Engineer: The target is the archaeal DNA-directed RNA polymerase subunit Rpo5: MAAKKEFDIFTHELVPEHRILSEEEKEELLRKYRIKISQLPQIKASDPAVVALGAKPGDVLEIKRKSPTAGYYYYYRLVVED

The starting minibinder is: SNEEEERKEVDELVNKIPDVLDKLVAKGKISEQTRIKTIDNLFFMLGRESAESFRKVYEYYESLLQ

A model of the two together, with the target as the first chain:
Amino acid sequence: MAAKKEFDIFTHELVPEHRILSEEEKEELLRKYRIKISQLPQIKASDPAVVALGAKPGDVLEIKRKSPTAGYYYYYRLVVED
Amino acid sequence: SNEEEERKEVDELVNKIPDVLDKLVAKGKISEQTRIKTIDNLFFMLGRESAESFRKVYEYYESLLQ
Repeated sequence: MAAKKEFDIFTHELVPEHRILSEEEKEELLRKYRIKISQLPQIKASDPAVVALGAKPGDVLEIKRKSPTAGYYYYYRLVVED
Repeated sequence: SNEEEERKEVDELVNKIPDVLDKLVAKGKISEQTRIKTIDNLFFMLGRESAESFRKVYEYYESLLQ
């Protein structure tokens, strides 16, 4: 067997740490919080994570944070020009 | 798991709090500025705070609707 057993135990599904929301998902998020897109926390287009994703100003990122007690949470940022 | 239940509770609370804040603004109990600031705090709390912290926020604002 080429793969380690403990790798199989700890990993079933990996959720990307950052992804770009679809337009439908973006609108759903804004409705959920009762806000305008300009009220989202921001991230600059020059941020290395934004560049690596190929995200552009106007995109909304979903970001996964790891937590030892809760596993993970999602939070969101609007890409804005520098 | 306890982690999954924690996430579900956080998800439920973040869905409820914006509605409560909206109602409070409509009733003149809080300002629009307070609603916006509270939402900003919720975004800061995501991935940093436990479900208990979100529950305390919800209960405080819900109590103002009385």

Analyst: Nothing here is measured; all structures and binding outcomes are computed predictions.

Engineer: What does Phe43→Met, in the binder's second helix, do?

Analyst: It is predicted to impair binding. Phe43 nestles among the target's Tyr33, Ile35, Leu40, Pro41 and Tyr76, while the methionine variant cannot be placed reliably. This hydrophobic patch probably prefers a broad, rigid ring. The start remains the running best.

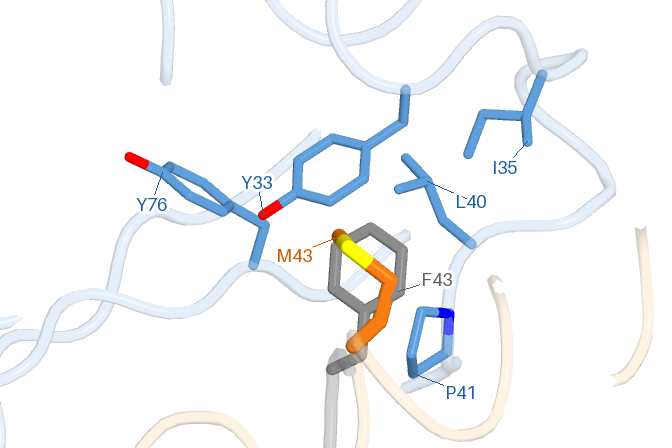
Phe43→Met, with the old side chain gray, the new one orange, and target Tyr33, Ile35, Leu40, Pro41 and Tyr76 blue. Dashes in these pictures mark polar contacts in a single prediction; the text counts only contacts that most of the models share.

Engineer: And Leu46→Glu, in a binder loop?

Analyst: That variant is predicted to bind far worse. Leu46 touches target Tyr75 and hydrogen-bonds through its backbone to target Arg65. Glutamate leaves the binding arrangement uncertain, perhaps because burying a charge there is costly. Leucine stays.

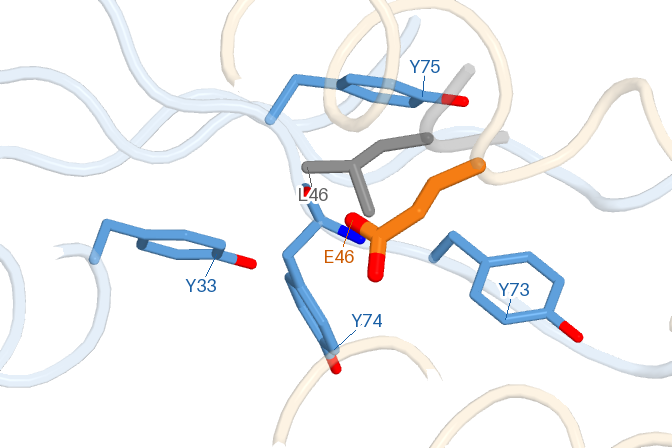
Leu46→Glu beside target Tyr33, Tyr73, Tyr74 and Tyr75.

Engineer: How does Val10→Ile fare in the binder's first helix?

Analyst: It is predicted to improve binding greatly, giving a new running best. Both residues rest against target Tyr73, and binder Leu46 gains contact with target Tyr76. The extra carbon may make the hydrophobic fit snugger.

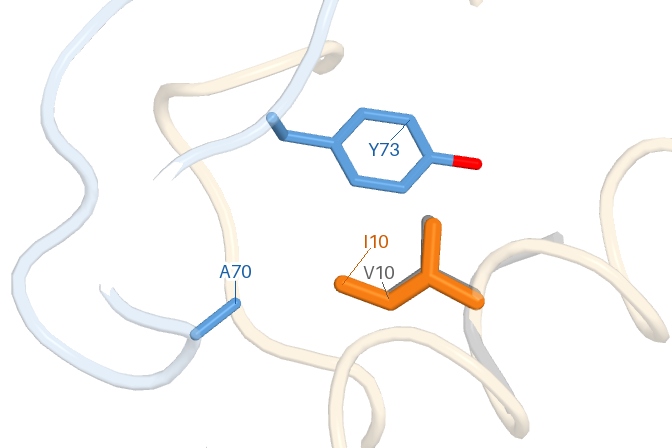
Val10→Ile with target Ala70 and Tyr73.

Engineer: What about Asp40→Lys, in the second helix?

Analyst: This change is predicted to be helpful and joins Ile10 in the running best. Aspartate only grazes target Gln39, whereas lysine lies against it, probably thanks to its longer reach. Binder Val14, Ile36 and Phe43 gain contact with target Tyr33, Gln39 and Tyr76 respectively, though binder Pro18 leaves target Lys32.

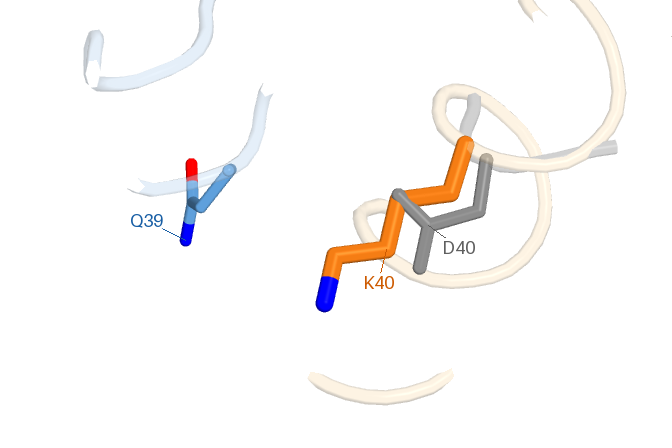
Asp40→Lys next to target Gln39.

Engineer: The next step is Asp22→Leu, in the first helix.

Analyst: It is predicted to be harmful, so aspartate stays. Leucine still touches target Arg34 but cannot form aspartate's salt bridge with it. The cost could come from losing that pairing or from putting a hydrophobic group in a polar spot.

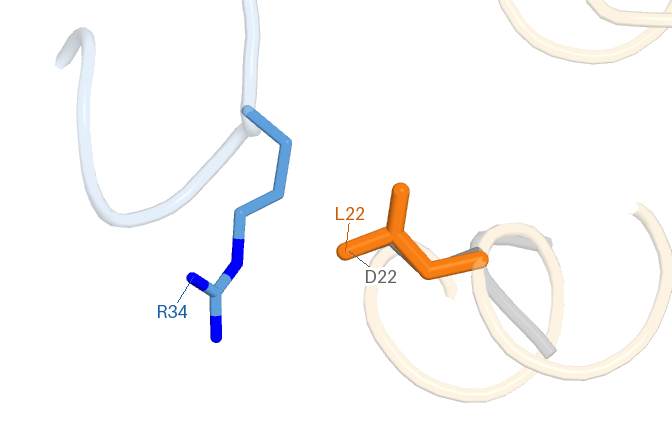
Asp22→Leu with target Arg34.

Engineer: What happens with Pro18→Ile in the same helix?

Analyst: Binding is predicted to be far worse, and proline is kept. Either residue meets target Tyr33, but binder Leu46 loses contact with target Tyr76. Proline may shape the helix in a way that seats the rest of the binder.

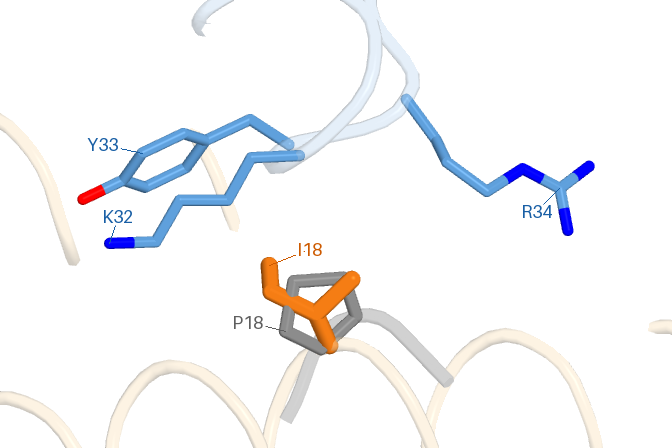
Pro18→Ile near target Lys32, Tyr33 and Arg34.

Engineer: And Asp11→Met, also in the first helix?

Analyst: It is predicted to impair binding severely and is dropped. Asp11 both touches and hydrogen-bonds to target Tyr73; with methionine, no dependable complex emerges. A short polar side chain seems to suit this tyrosine better.

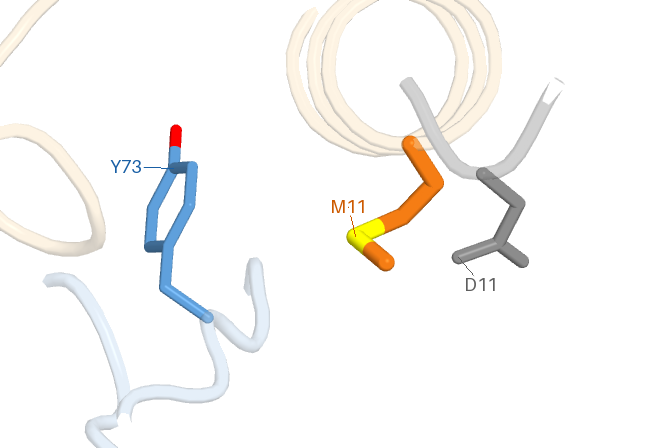
Asp11→Met beside target Tyr73.

Engineer: One helical turn earlier, what does Arg7→Val do?

Analyst: This step is predicted to be very harmful. Arg7 hydrogen-bonds to the backbone of target Ala70 and lies along Ala70, Tyr72 and Tyr73. Valine touches target Ala70, Gly71 and Tyr72 without that bond. Binder Glu6 and Asp11 also lose hydrogen bonds to target Thr69 and Tyr73 respectively, which a new one from binder Asn15 to target Lys32 apparently cannot offset. Arginine stays.

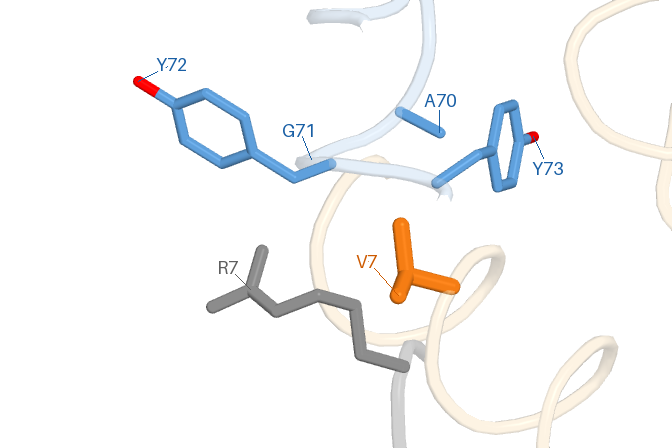
Arg7→Val with target Ala70, Gly71, Tyr72 and Tyr73.

Engineer: What about Arg7→Ile?

Analyst: It too is predicted to bind much worse than the running best, and its placement is unresolved. Isoleucine is larger than valine, but its side chain likewise cannot donate a hydrogen bond to the target's backbone.

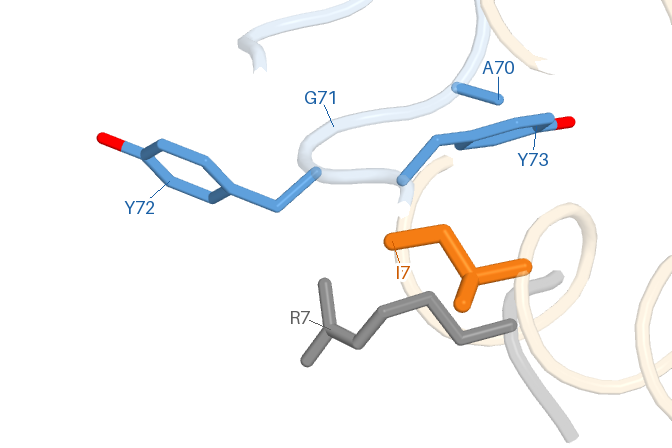
Arg7→Ile alongside target Ala70 through Tyr73.

Engineer: How does Asp22→Lys compare with the running best?

Analyst: It is predicted to be harmless but no better, so Asp22 remains. Lysine keeps the contact with target Arg34 and gives up the salt bridge. That suggests the bridge is dispensable, and that leucine's drawback is more likely its hydrophobicity or shape.

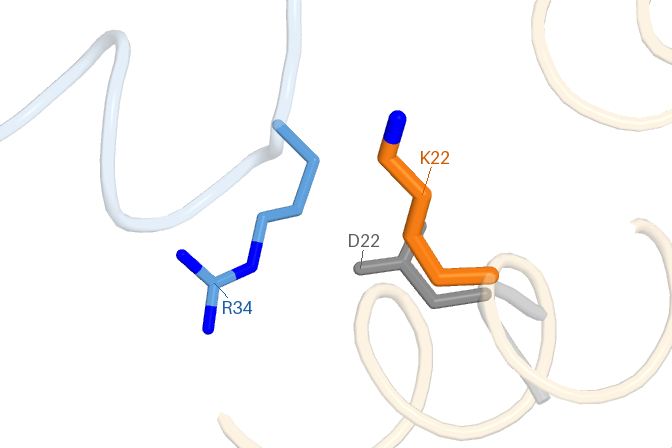
Asp22→Lys next to target Arg34.

Engineer: And Arg7→Thr?

Analyst: Threonine is predicted to impair binding sharply and is not kept. No trustworthy arrangement emerges for it. Although polar, it is probably too short to replace arginine's bond to target Ala70. Like valine and isoleucine, it also branches near the backbone, which helices tend to dislike.

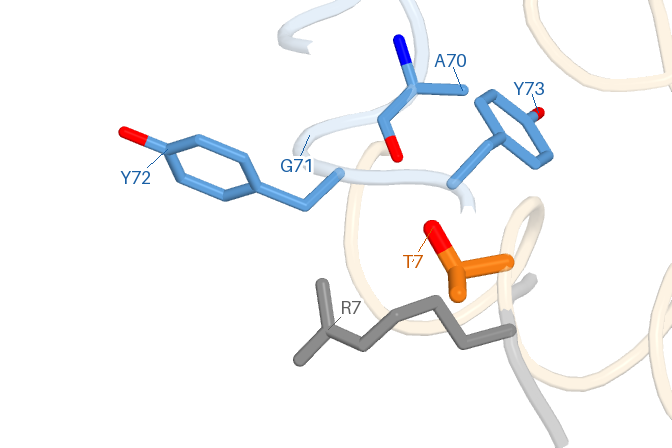
Arg7→Thr with target Ala70 through Tyr73.

Engineer: What comes of Val14→Phe, in the first helix?

Analyst: The variant is predicted to bind far worse, so valine stays. Both residues touch target Tyr33, and binder Asn15 gains hydrogen bonds to target Lys32 and Tyr33. However, binder Asp22 no longer rests on target Arg34, and target Arg65 loses its bond to binder Leu46 and its contact with binder Arg48. The bulky ring may push the binder out of position.

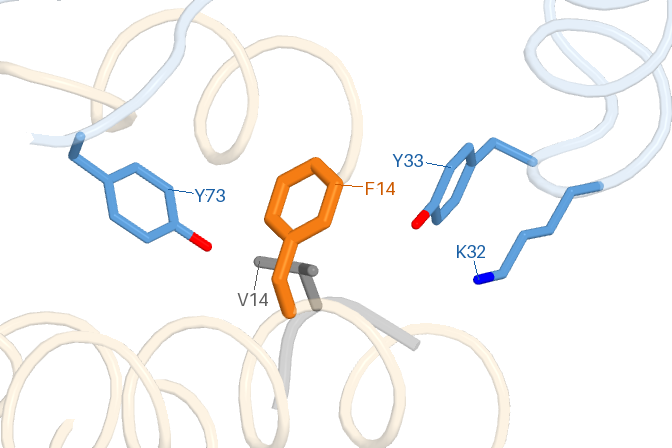
Val14→Phe among target Lys32, Tyr33 and Tyr73.

Engineer: What does Ile10→Val do, now that Lys40 is present?

Analyst: The reversal is predicted to be harmful, and isoleucine is retained. Both touch target Tyr73, so the contacts alone don't explain it, but it agrees with the earlier comparison at this position.

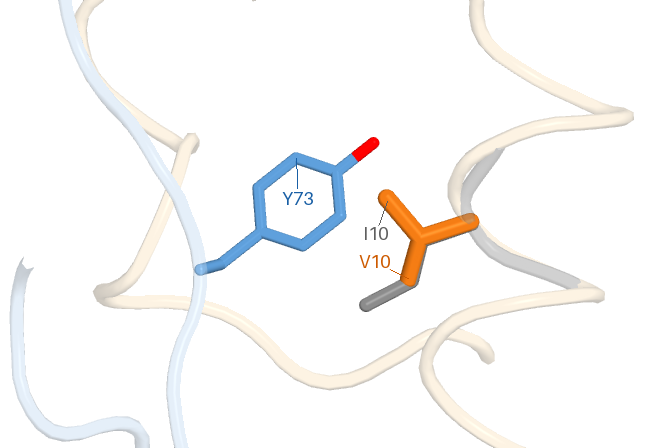
Ile10→Val beside target Tyr73, with the old binder overlaid on the new pose.

Engineer: And Lys40→Arg?

Analyst: It is predicted to bind about equally well, so the running best keeps lysine. Arginine still lies against target Gln39 and adds a hydrogen bond to its backbone, while binder Phe44 reaches target Pro41. Meanwhile, target Arg65 loses the bond to binder Leu46 and the contact with binder Arg48. The gains and losses may cancel.

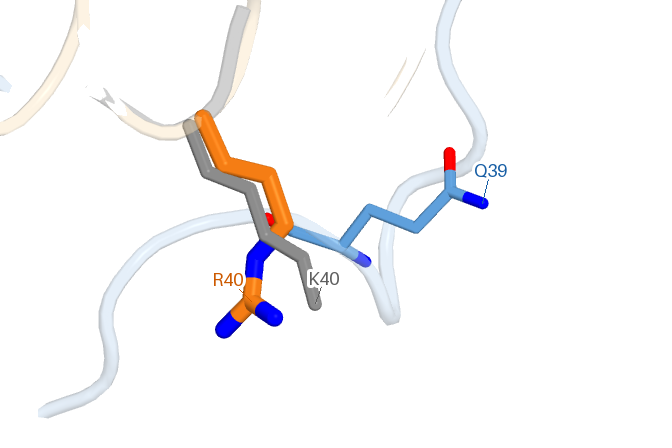
Lys40→Arg with target Gln39.

Engineer: How about Ile36→Asn, in the second helix?

Analyst: That is predicted to be strongly harmful, and isoleucine stays. Ile36 sits against target Gln39, which asparagine hardly reaches. Binder Asp11 trades target Tyr73 for a salt bridge with target Lys32, which binder Asn15 now touches too, and binder Asp22 stops resting on target Arg34. Isoleucine's nonpolar bulk may help keep the interface aligned.

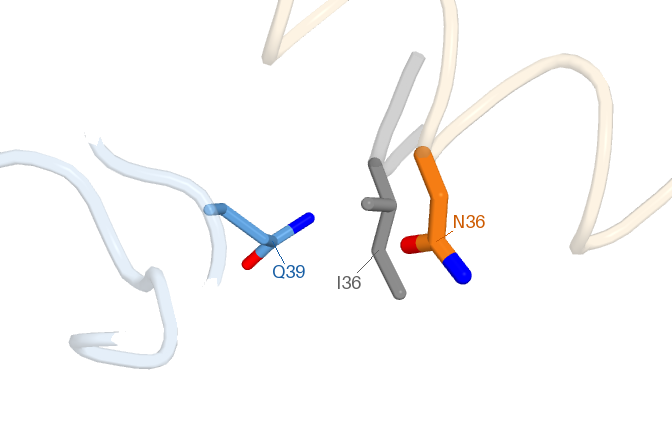
Ile36→Asn near target Gln39.

Engineer: What does Asp11→Asn do?

Analyst: Worse binding is predicted, so aspartate remains. Asparagine preserves both the contact and the hydrogen bond with target Tyr73, although binder Arg48 slips off target Arg65. The local contacts don't explain the drop; the negative charge may matter.

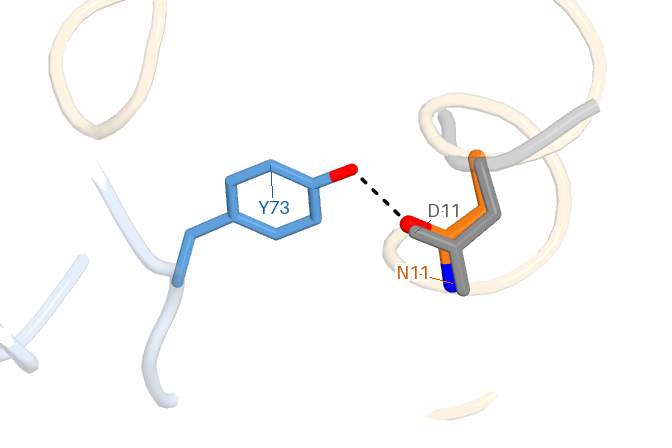
Asp11→Asn beside target Tyr73.

Engineer: And Asp11→Tyr?

Analyst: It is predicted to impair binding greatly and is set aside. Where aspartate bonds to target Tyr73, tyrosine leaves the complex ill-defined. Both large replacements fare worse than asparagine, which suggests limited room.

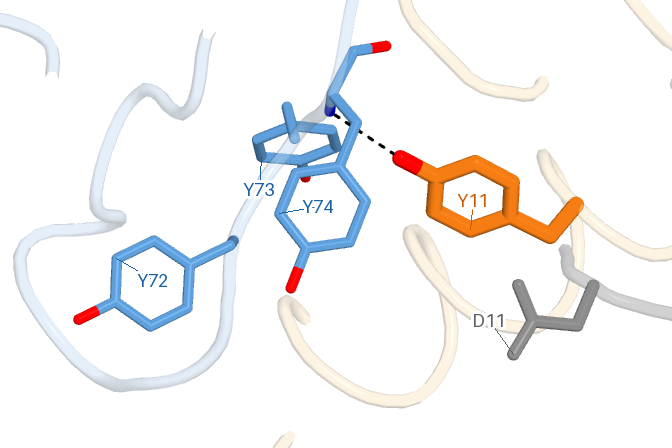
Asp11→Tyr with target Tyr72, Tyr73 and Tyr74.

Engineer: Which design is best overall?

Analyst: The one carrying Val10→Ile and Asp40→Lys, which has a confidently modelled interface and is predicted to bind far better than the start: SNEEEERKEIDELVNKIPDVLDKLVAKGKISEQTRIKTIKNLFFMLGRESAESFRKVYEYYESLLQ

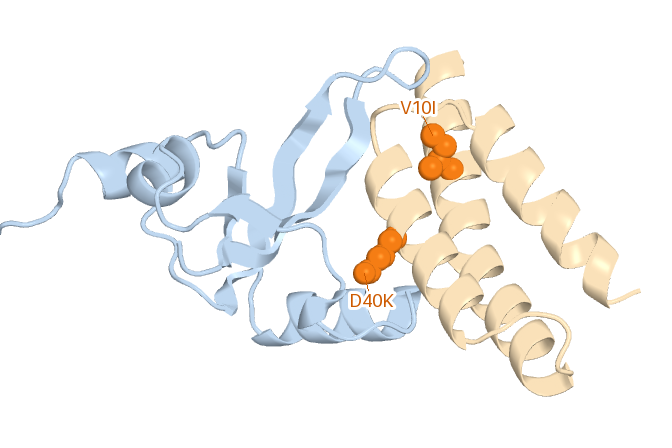
The whole final complex, with the target pale blue, the binder pale orange, and binder Ile10 and Lys40 as orange spheres.

Engineer: So what does this target want from a binder?

Analyst: The predictions favor a closely fitted hydrophobic center: binder Phe43 in the patch around target Tyr33 and Tyr76, binder Leu46 against target Tyr75 and Tyr76, and binder Ile10 on target Tyr73. Compact Val14 and Pro18 on the binder suit target Tyr33. Target Gln39 is best met by binder Ile36 and a long, positive lysine or arginine at position 40.

Among polar residues, they favor binder Arg7 reaching the backbone of target Ala70, and a small, acidic binder Asp11 bonding to target Tyr73. Binder position 22 accepts aspartate or lysine. They argue against short branched residues at binder position 7, extra bulk at 11 or 14, isoleucine at 18, leucine at 22, methionine at 43, and polar replacements like those tried at 36 and 46.